Redesigning a nanobody against a KTSC domain-containing protein

The target is a KTSC domain-containing protein from Acetobacter orientalis.

Target sequence: MLFNTIVTRPLMISGSSVISSAEYDASILELTITFRRGQTYTYSGVSLKVAEGLEMATSPGAYYDARIRGHYTRS

Starting nanobody, numbered sequentially along the chain: QVQLQESGGGLVQAGGSLRLSCAVSGISVSLLSVYWYRQAPGKQRELVAIINSFGNIKYADSAKGRFTISRDNTKNTVYLQMDNLKPEDTAVYYCNALRGTDSYWGQGTQVTVSS

Predicted complex (target, then binder):
């Protein structure tokens, strides 16, 4: 098999005082967010559109509060 | 059947330029989020640039100011223009395309930058 193994990728998030980093796995629709306070949570059922919205947002923290927080199963 | 084919790699002297192409067949490129990755021997694959289906663009810090991603819907192709190349840019460059949960990869194109 010449195809490379699919892995989670870091989102290119900039300028957030709330979010330190995020990773997304499109194959299983999982978004993992690490907050600057140190907490890491994984959100299930997050579409590519929503994950890319977080990545492209002018304010990733505001986007998270509006579109992700409380909208998905968290672990 | 969706297929991605990279081209445009080669050997170039430091300071030079190359344009990579990711030709898409089997689906309109306008439906895809397309990513350029690169991988040097013994290193982890790294994301270089993104153009999503809405045309939004992001670059890794290593690429900013030197690389430009673009899309030509009439040729169903995504490009990576690479300027002011450095030896540390030497890698195999891969394009990856996503639609929902579906992921497609090209076979890669070698870029070698000599000092």
């Amino acid at each position: 098999m010449l195809f490379n193994t699919i892995v989670t990728r870091p989102l290119m998030i900039s300028g957030s005082s709330v979010i330190s980093s995020a990773e997304y796995d499109a194959s299983i629709l999982e978004l993992t967010i690490t907050f600057r306070r140190g907490q890491t949570y994984t959100y299930s059922g997050v579409s590519l559109k929503v994950a890319e919205g977080l990545e492209m947002a002018t304010s990733p923290g505001a986007y998270y509060d509006a579109r992700i927080r409380g909208h998905y199963t968290r672990s | 059947q969706v297929q991605l084919q990279e081209s445009g790699g080669g050997l170039v002297q430091a300071g030079g330029s190359l344009r990579l192409s990711c030709a898409v067949s089997g689906i309109s490129v306008s439906l895809l989020s397309v990513y350029w990755y690169r991988q040097a021997p013994g290193k982890q694959r790294e994301l270089v640039a993104i153009i999503n289906s809405f045309g939004n663009i992001k670059y890794a810090d290593s690429a900013k100011g030197r690389f430009t991603i673009s899309r030509d819907n009439t040729k169903n192709t995504v490009y990576l223009q690479m300027d002011n190349l450095k030896p540390e840019d030497t890698a195999v460059y891969y394009c990856n395309a996503l639609r929902g949960t579906d992921s497609y990869w090209g076979q890669g194109t070698q870029v070698t930058v000599s000092s």

All the structures and binding outcomes below are computed, and none is measured.

The first variant makes the replacement L98Y in the binder's CDR3, where the leucine rests against target Leu48. The model predicts greatly impaired binding, so the starting design remains the baseline, the best design so far. The variant has no reliable pose to inspect, but a tyrosine ring may be too bulky for the space beside Leu48.

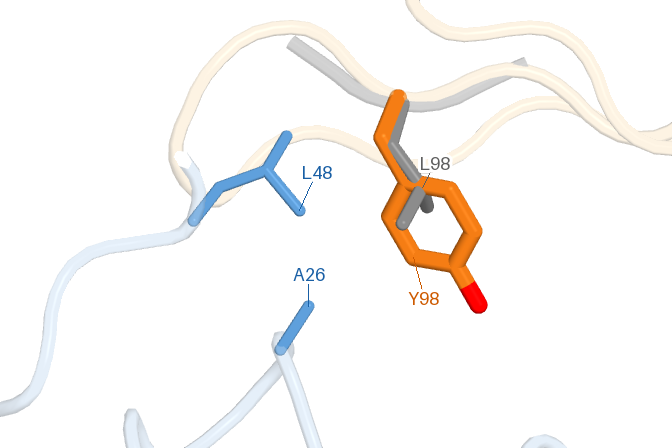
L98Y near target Ala26 and Leu48, with the variant laid onto the earlier pose, the old side chain in gray, the new one in orange and target residues in blue. Here and below, any dashes link polar atoms that lie close in one sampled model; the description keeps to bonds found in a majority of the models.

The next variant combines Y35N, I50D, L98R and T101L. Binder Tyr35, in CDR1, lies against target Arg9 and hydrogen-bonds to target Glu52, while binder Ile50, Leu98 and Thr101 touch target Met12, Leu48 and Leu29, respectively. Swapping in this set is expected to leave a much weaker binder. The model cannot place it with confidence, and no single replacement can be blamed.

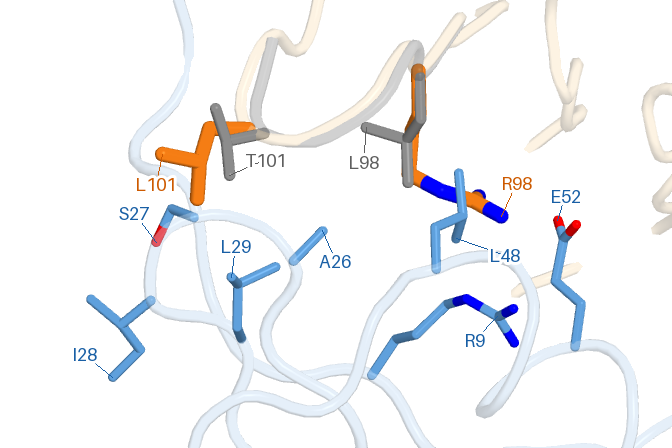
T101L and L98R laid onto the earlier pose, near target Arg9, Ser27, Leu29 and Leu48.

K58P and S103I come together. Binder Lys58, in CDR2, hydrogen-bonds to the backbone of target Met12 and Glu55 and lies against target Met12 and Met56. Binder Ser103 only grazes target Phe3. In predicted binding, the advantage goes to the baseline. Pro58 touches target Glu55 and Ile103 touches target Ser27, while binder Asn52 and Ser53 pick up contacts on the target's helical face. Proline has no side-chain donor to replace the lysine's hydrogen bonds, a plausible cost, though its effect is not isolated.

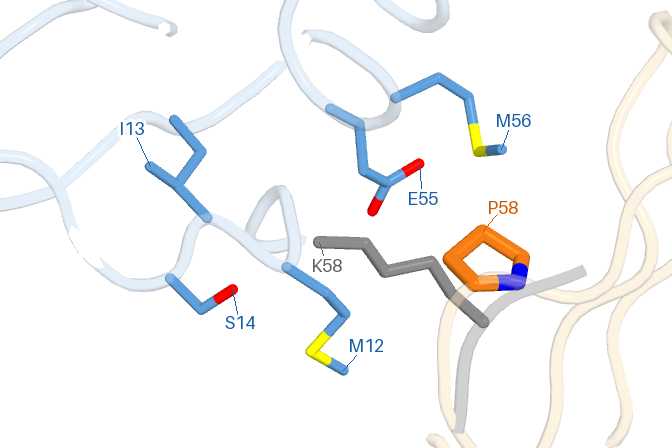
K58P beside target Met12, Ser14, Glu55 and Met56.

Consider N56L, K58I, Y59P and S103L. Binder Asn56 rests on target Met56, Lys58 makes the backbone bonds just described, and Tyr59 and Ser103 brush target Met12 and Phe3. Relative to the baseline, predicted affinity is lowered. Leu56 and Ile58 both find packing partners, including target Glu55, but the pose shifts. Binder Leu47 and Ile50 leave target Met12, and binder Tyr35 loses its bond to target Glu52. Nonpolar packing may be a poor substitute for the bonds of Lys58, although the other replacements could contribute.

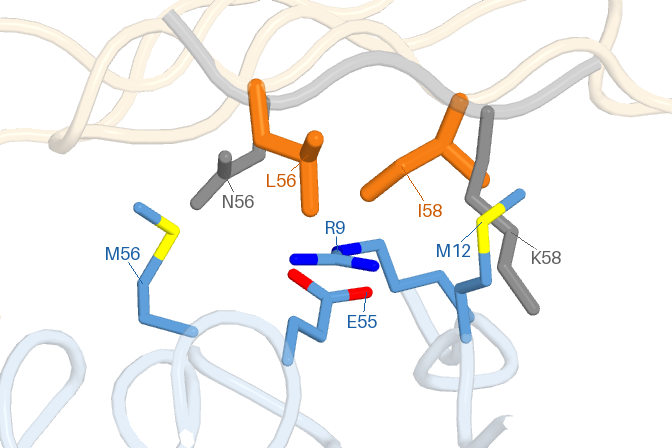
K58I and N56L near target Met12, Glu55 and Met56, with the old binder laid onto the new pose.

S33K replaces a CDR1 serine that hydrogen-bonds to target Glu52. Predicted affinity goes down sharply, and no dependable pose emerges. Lysine complements glutamate in charge, but it is probably too long for a place where a short serine already reaches its partner.

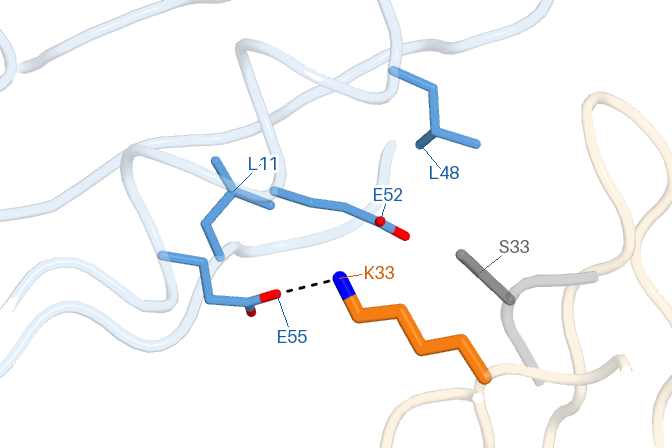
S33K among target Leu11, Leu48, Glu52 and Glu55.

F54E changes a CDR2 phenylalanine that has no lasting contact with the target. The model predicts improved binding, and this variant becomes the baseline. Glu54 sits just within reach of target Lys49. Attraction between opposite charges may help, but so faint a contact does not establish the cause.

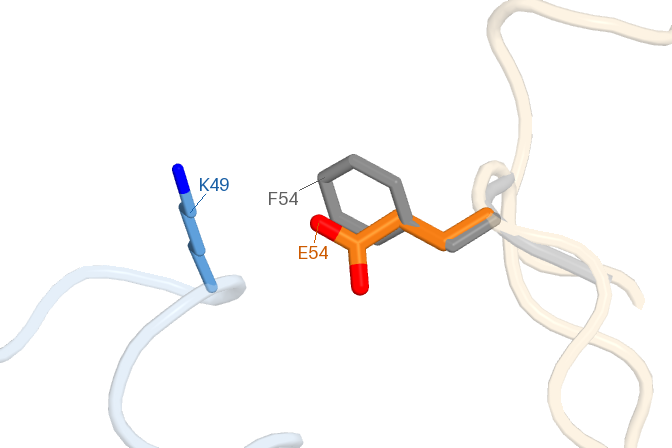
F54E near target Lys49.

Y35D replaces the tyrosine that, in this baseline, lies against target Arg9 and hydrogen-bonds to both it and target Glu52. Swapping in aspartate is expected to leave a weaker binder, so Tyr35 stays. Asp35 does form a salt bridge with Arg9, while binder Ile50 moves off target Met12. The bridge apparently cannot repay the loss of the ring, and the new negative charge may sit uncomfortably near target Glu52.

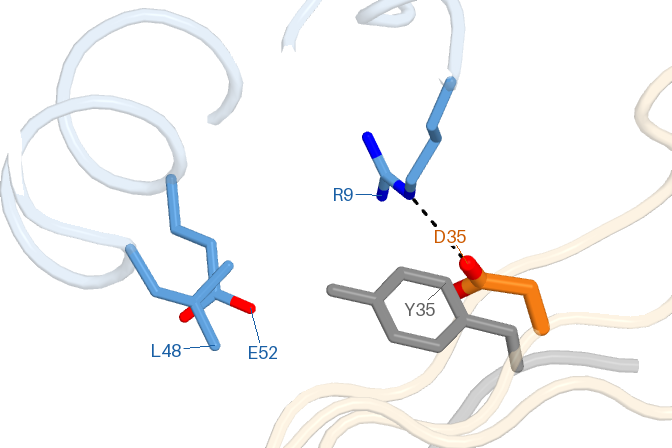
Y35D with target Arg9, Leu48 and Glu52.

S33A is paired with G100A. Binder Ser33 bonds to target Glu52, and Gly100 in CDR3 just skims target Ala26 and Leu48. Predicted binding strongly favors the baseline. Both alanines make only marginal contact, and the bond from position 33 is gone. Losing the serine hydroxyl is a likely cause, though removing glycine's flexibility could also strain the loop.

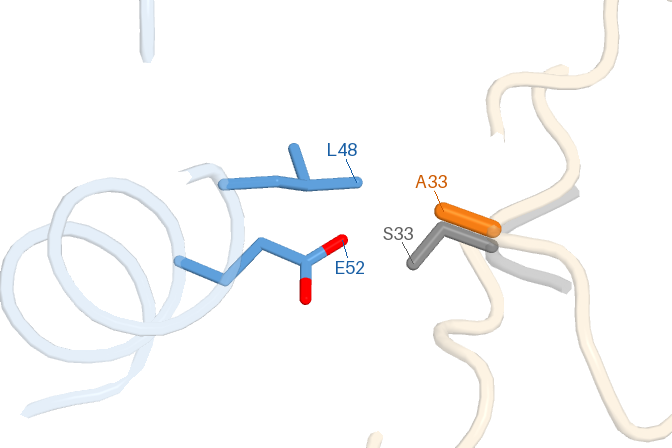
S33A beside target Leu48 and Glu52.

Consider I50K with I57T, both in CDR2. Binder Ile50 rests against target Met12 and Met56, and Ile57 is at the fringe of that same Met56. Predicted affinity is raised, and both replacements join F54E in the baseline. Lys50 forms salt bridges with target Glu52 and Glu55, whereas Thr57 makes no consistent contact. Binder Tyr37 gains a hydrogen bond to target Arg9, and binder Tyr35 gives up its bond to target Glu52. A long, positive side chain seems well suited to these glutamates, which lie about a helical turn apart, although this pair alone cannot assign the credit.

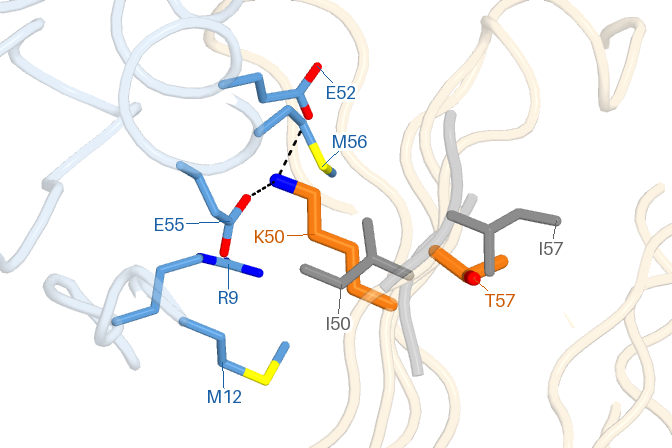
I50K and I57T near target Met12, Glu52, Glu55 and Met56.

The next variant carries K50I, N52T, L98E and T101S. Binder Lys50 holds the salt bridges, and Asn52 lightly touches target Glu52 and Met56. Binder Leu98 now lies against target Arg9, Ala26 and Leu48, and Thr101 against target Leu29. Predicted affinity falls steeply, and the baseline is kept. Glu98 gains a salt bridge with target Arg9, and Ser101 a backbone hydrogen bond with target Ser27. However, the bridges from position 50 vanish, as does the bond from binder Lys58 to target Met12. Those losses, and a charge placed beside nonpolar Leu48, may outweigh the gains.

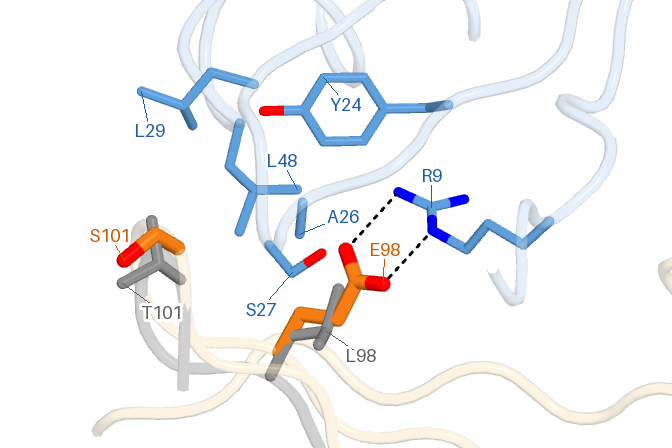
L98E and T101S near target Arg9, Ala26, Ser27, Leu29 and Leu48.

N52T, N56R, Y59F and T101R are tried together. Binder Asn52 and Tyr59 make only glancing contacts, with target Glu52 and Met56 for the first and Met12 for the second. Binder Asn56 rests on target Met56, and Thr101 on target Leu29. The computed result is improved binding, and all four enter the baseline. Thr52 settles against target Glu52, while Arg56 and Phe59 keep their predecessors' partners. Arg101 stretches across target Ala26, Ser27 and Leu29 and hydrogen-bonds to the Ser27 backbone. That broader coverage is an appealing explanation, but the gain belongs to the set.

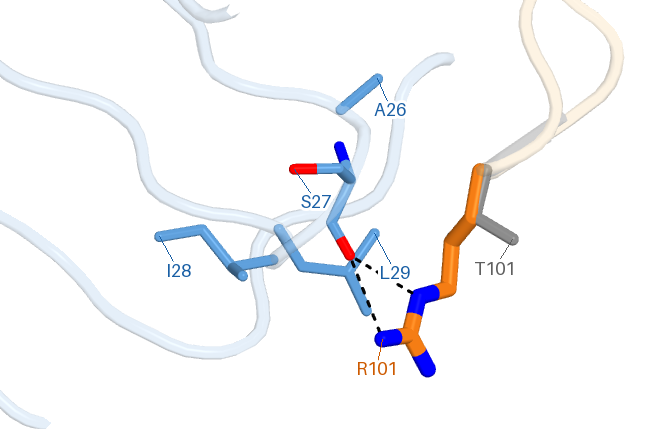
T101R beside target Ala26, Ser27, Ile28 and Leu29.

K50I on its own removes the lysine that bridges target Glu52 and Glu55. Swapping in isoleucine is predicted to leave a weaker binder, so Lys50 stays. Ile50 returns to target Met12 and Met56, and binder Tyr37 loses its bond to target Arg9. This variant isolates position 50, and it suggests that pairing with the glutamates is worth more than nonpolar contact with the methionines.

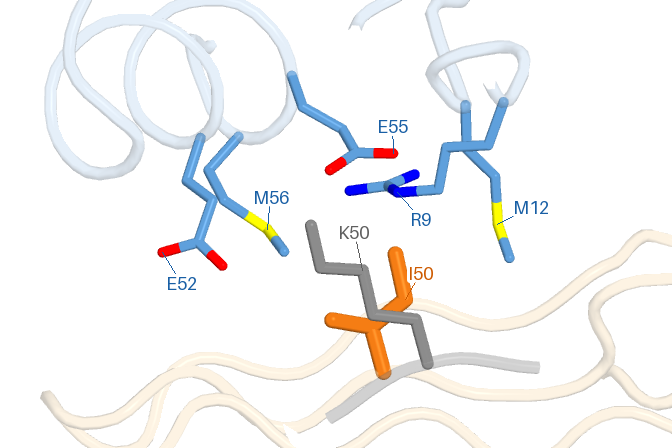
K50I among target Arg9, Met12, Glu52, Glu55 and Met56.

F59L changes a binder residue at the very edge of target Met12. In predicted binding, variant and baseline roughly tie, and Phe59 is retained. Leu59 makes the same faint contact, so the ring probably contributes little to this interface.

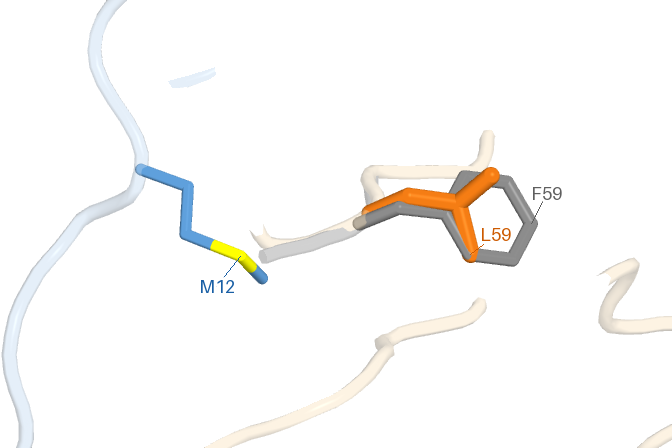
F59L near target Met12.

Consider Y35R with T57E. Binder Tyr35 lies against target Arg9, and Thr57 now brushes target Met56. Predicted affinity is greatly lowered, and the model finds no convincing pose. An arginine facing Arg9 could bring repulsion as well as the loss of the ring's packing, though Glu57 may share responsibility.

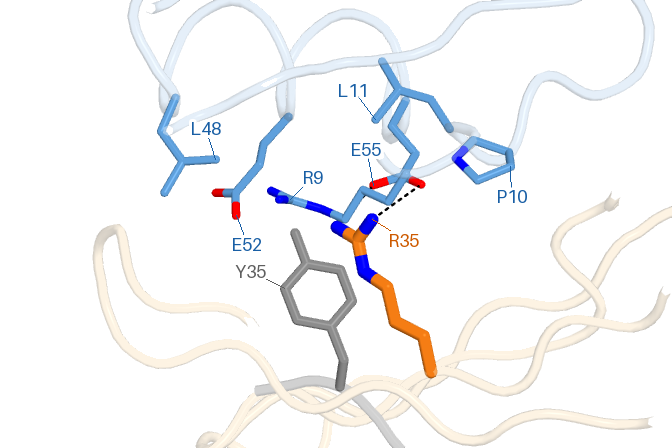
Y35R near target Arg9, Pro10, Leu48 and Glu52.

N96Q lengthens a CDR3 asparagine that hydrogen-bonds to target Arg9 in the current baseline. Predicted affinity goes down sharply. Gln96 hardly reaches the arginine, and contacts rearrange elsewhere, with framework Arg45 leaving target Ile6. The amide group is the same, so the extra methylene presumably puts it in the wrong place to make the bond.

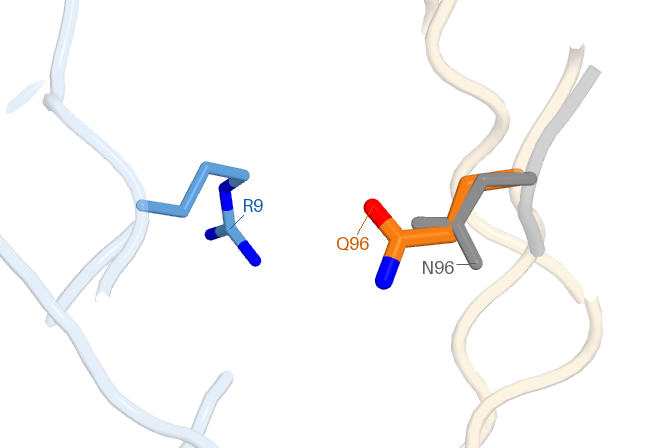
N96Q beside target Arg9.

S33W and R101H replace the serine bonded to target Glu52 and the arginine spanning target Ala26, Ser27 and Leu29. The model predicts severely impaired binding and gives no trustworthy pose. Tryptophan probably crowds position 33, and histidine lacks arginine's reach, but their effects cannot be separated.

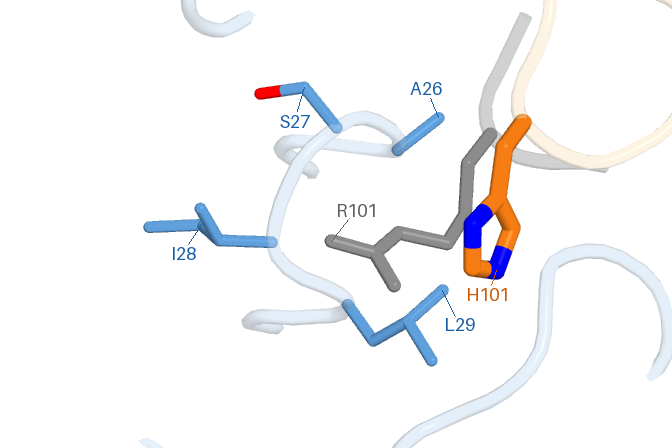
R101H near target Ala26, Ser27, Ile28 and Leu29.

S33L changes only the serine that bonds to target Glu52. Swapping in leucine is expected to leave a far weaker binder. Leu33 touches target Leu48 but cannot make the hydrogen bond, and binder Lys50 loses its salt bridge to Glu52 as well. Together with the lysine, alanine and tryptophan variants, this suggests that the site needs both small size and a hydroxyl.

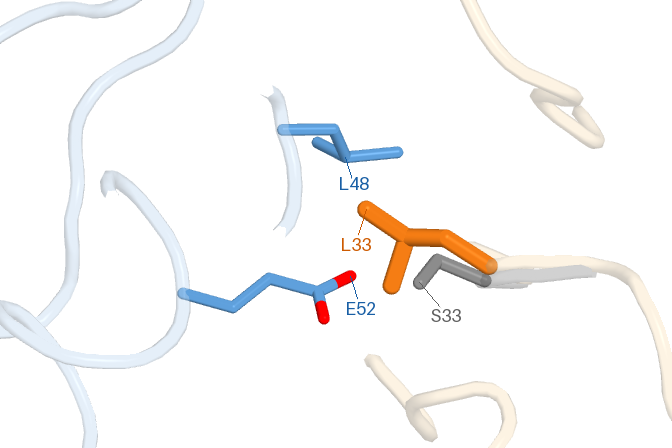
S33L beside target Leu48 and Glu52.

K50I is combined with R101T, replacing the lysine paired with target Glu52 and Glu55 and the arginine bonded to the backbone of target Ser27. Predicted binding favors the baseline. Ile50 lies against target Met12 and Met56, and Thr101 touches target Ser27 and Leu29 without the hydrogen bond. Binder Tyr37 and Asn96 both lose their bonds to target Arg9. Since K50I alone gives a broadly similar setback, this variant says little about the separate worth of Arg101.

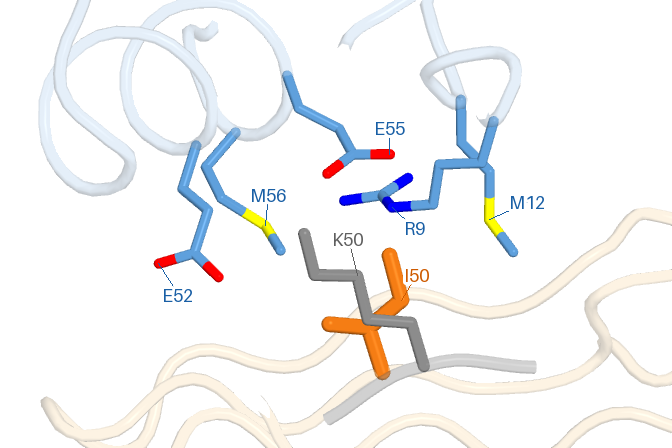
K50I, from the variant that also carries R101T, near target Met12, Glu52, Glu55 and Met56.

The best design overall carries I50K, N52T, F54E, N56R, I57T, Y59F and T101R. It is predicted to bind far better than the starting nanobody, with a confidently modelled interface.

Final sequence: QVQLQESGGGLVQAGGSLRLSCAVSGISVSLLSVYWYRQAPGKQRELVAKITSEGRTKFADSAKGRFTISRDNTKNTVYLQMDNLKPEDTAVYYCNALRGRDSYWGQGTQVTVSS

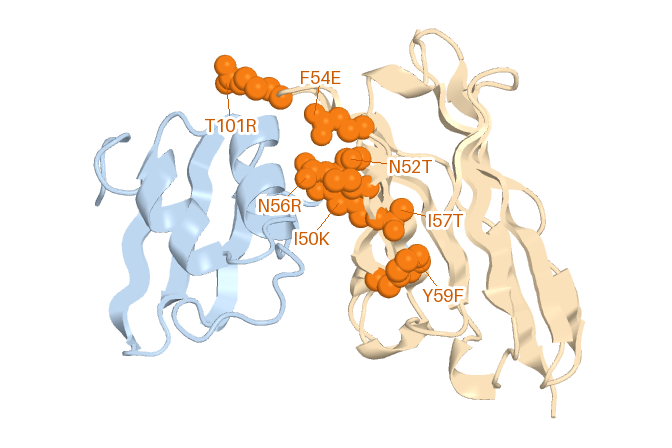
The whole final complex, with the target in pale blue, the binder in pale orange and the side chains that differ from the start as orange spheres.

The predictions favor a binder that meets the target's acidic helical face with well-placed polar groups: a small serine at position 33 for target Glu52, and a lysine at 50 for target Glu52 and Glu55. They also support keeping binder Lys58, which bonds to the backbone of target Met12 and Glu55 and to target Ser14, though it is never replaced alone. Around target Arg9 they favor the ring of binder Tyr35 and the short amide of Asn96, with binder Leu98 extending to target Ala26 and Leu48.

Binder Glu54 is favored for less certain reasons, and Thr52, Arg56 and Arg101 have support only as part of a group. Framework Tyr37, Arg45, Leu47, Tyr94 and Trp105 cover the target's N-terminal stretch from Phe3 to Met12, but go untested. Binder position 59 accepts leucine about as well as phenylalanine.

The predictions argue against enlarging binder residues 33, 96 or 98, against a charge at 35, and against trading the lysines at 50 and 58 for nonpolar side chains. A new salt bridge is not enough by itself: the favored charges are those that reach a partner while leaving the Ser33 bond and the packing around target Arg9 intact.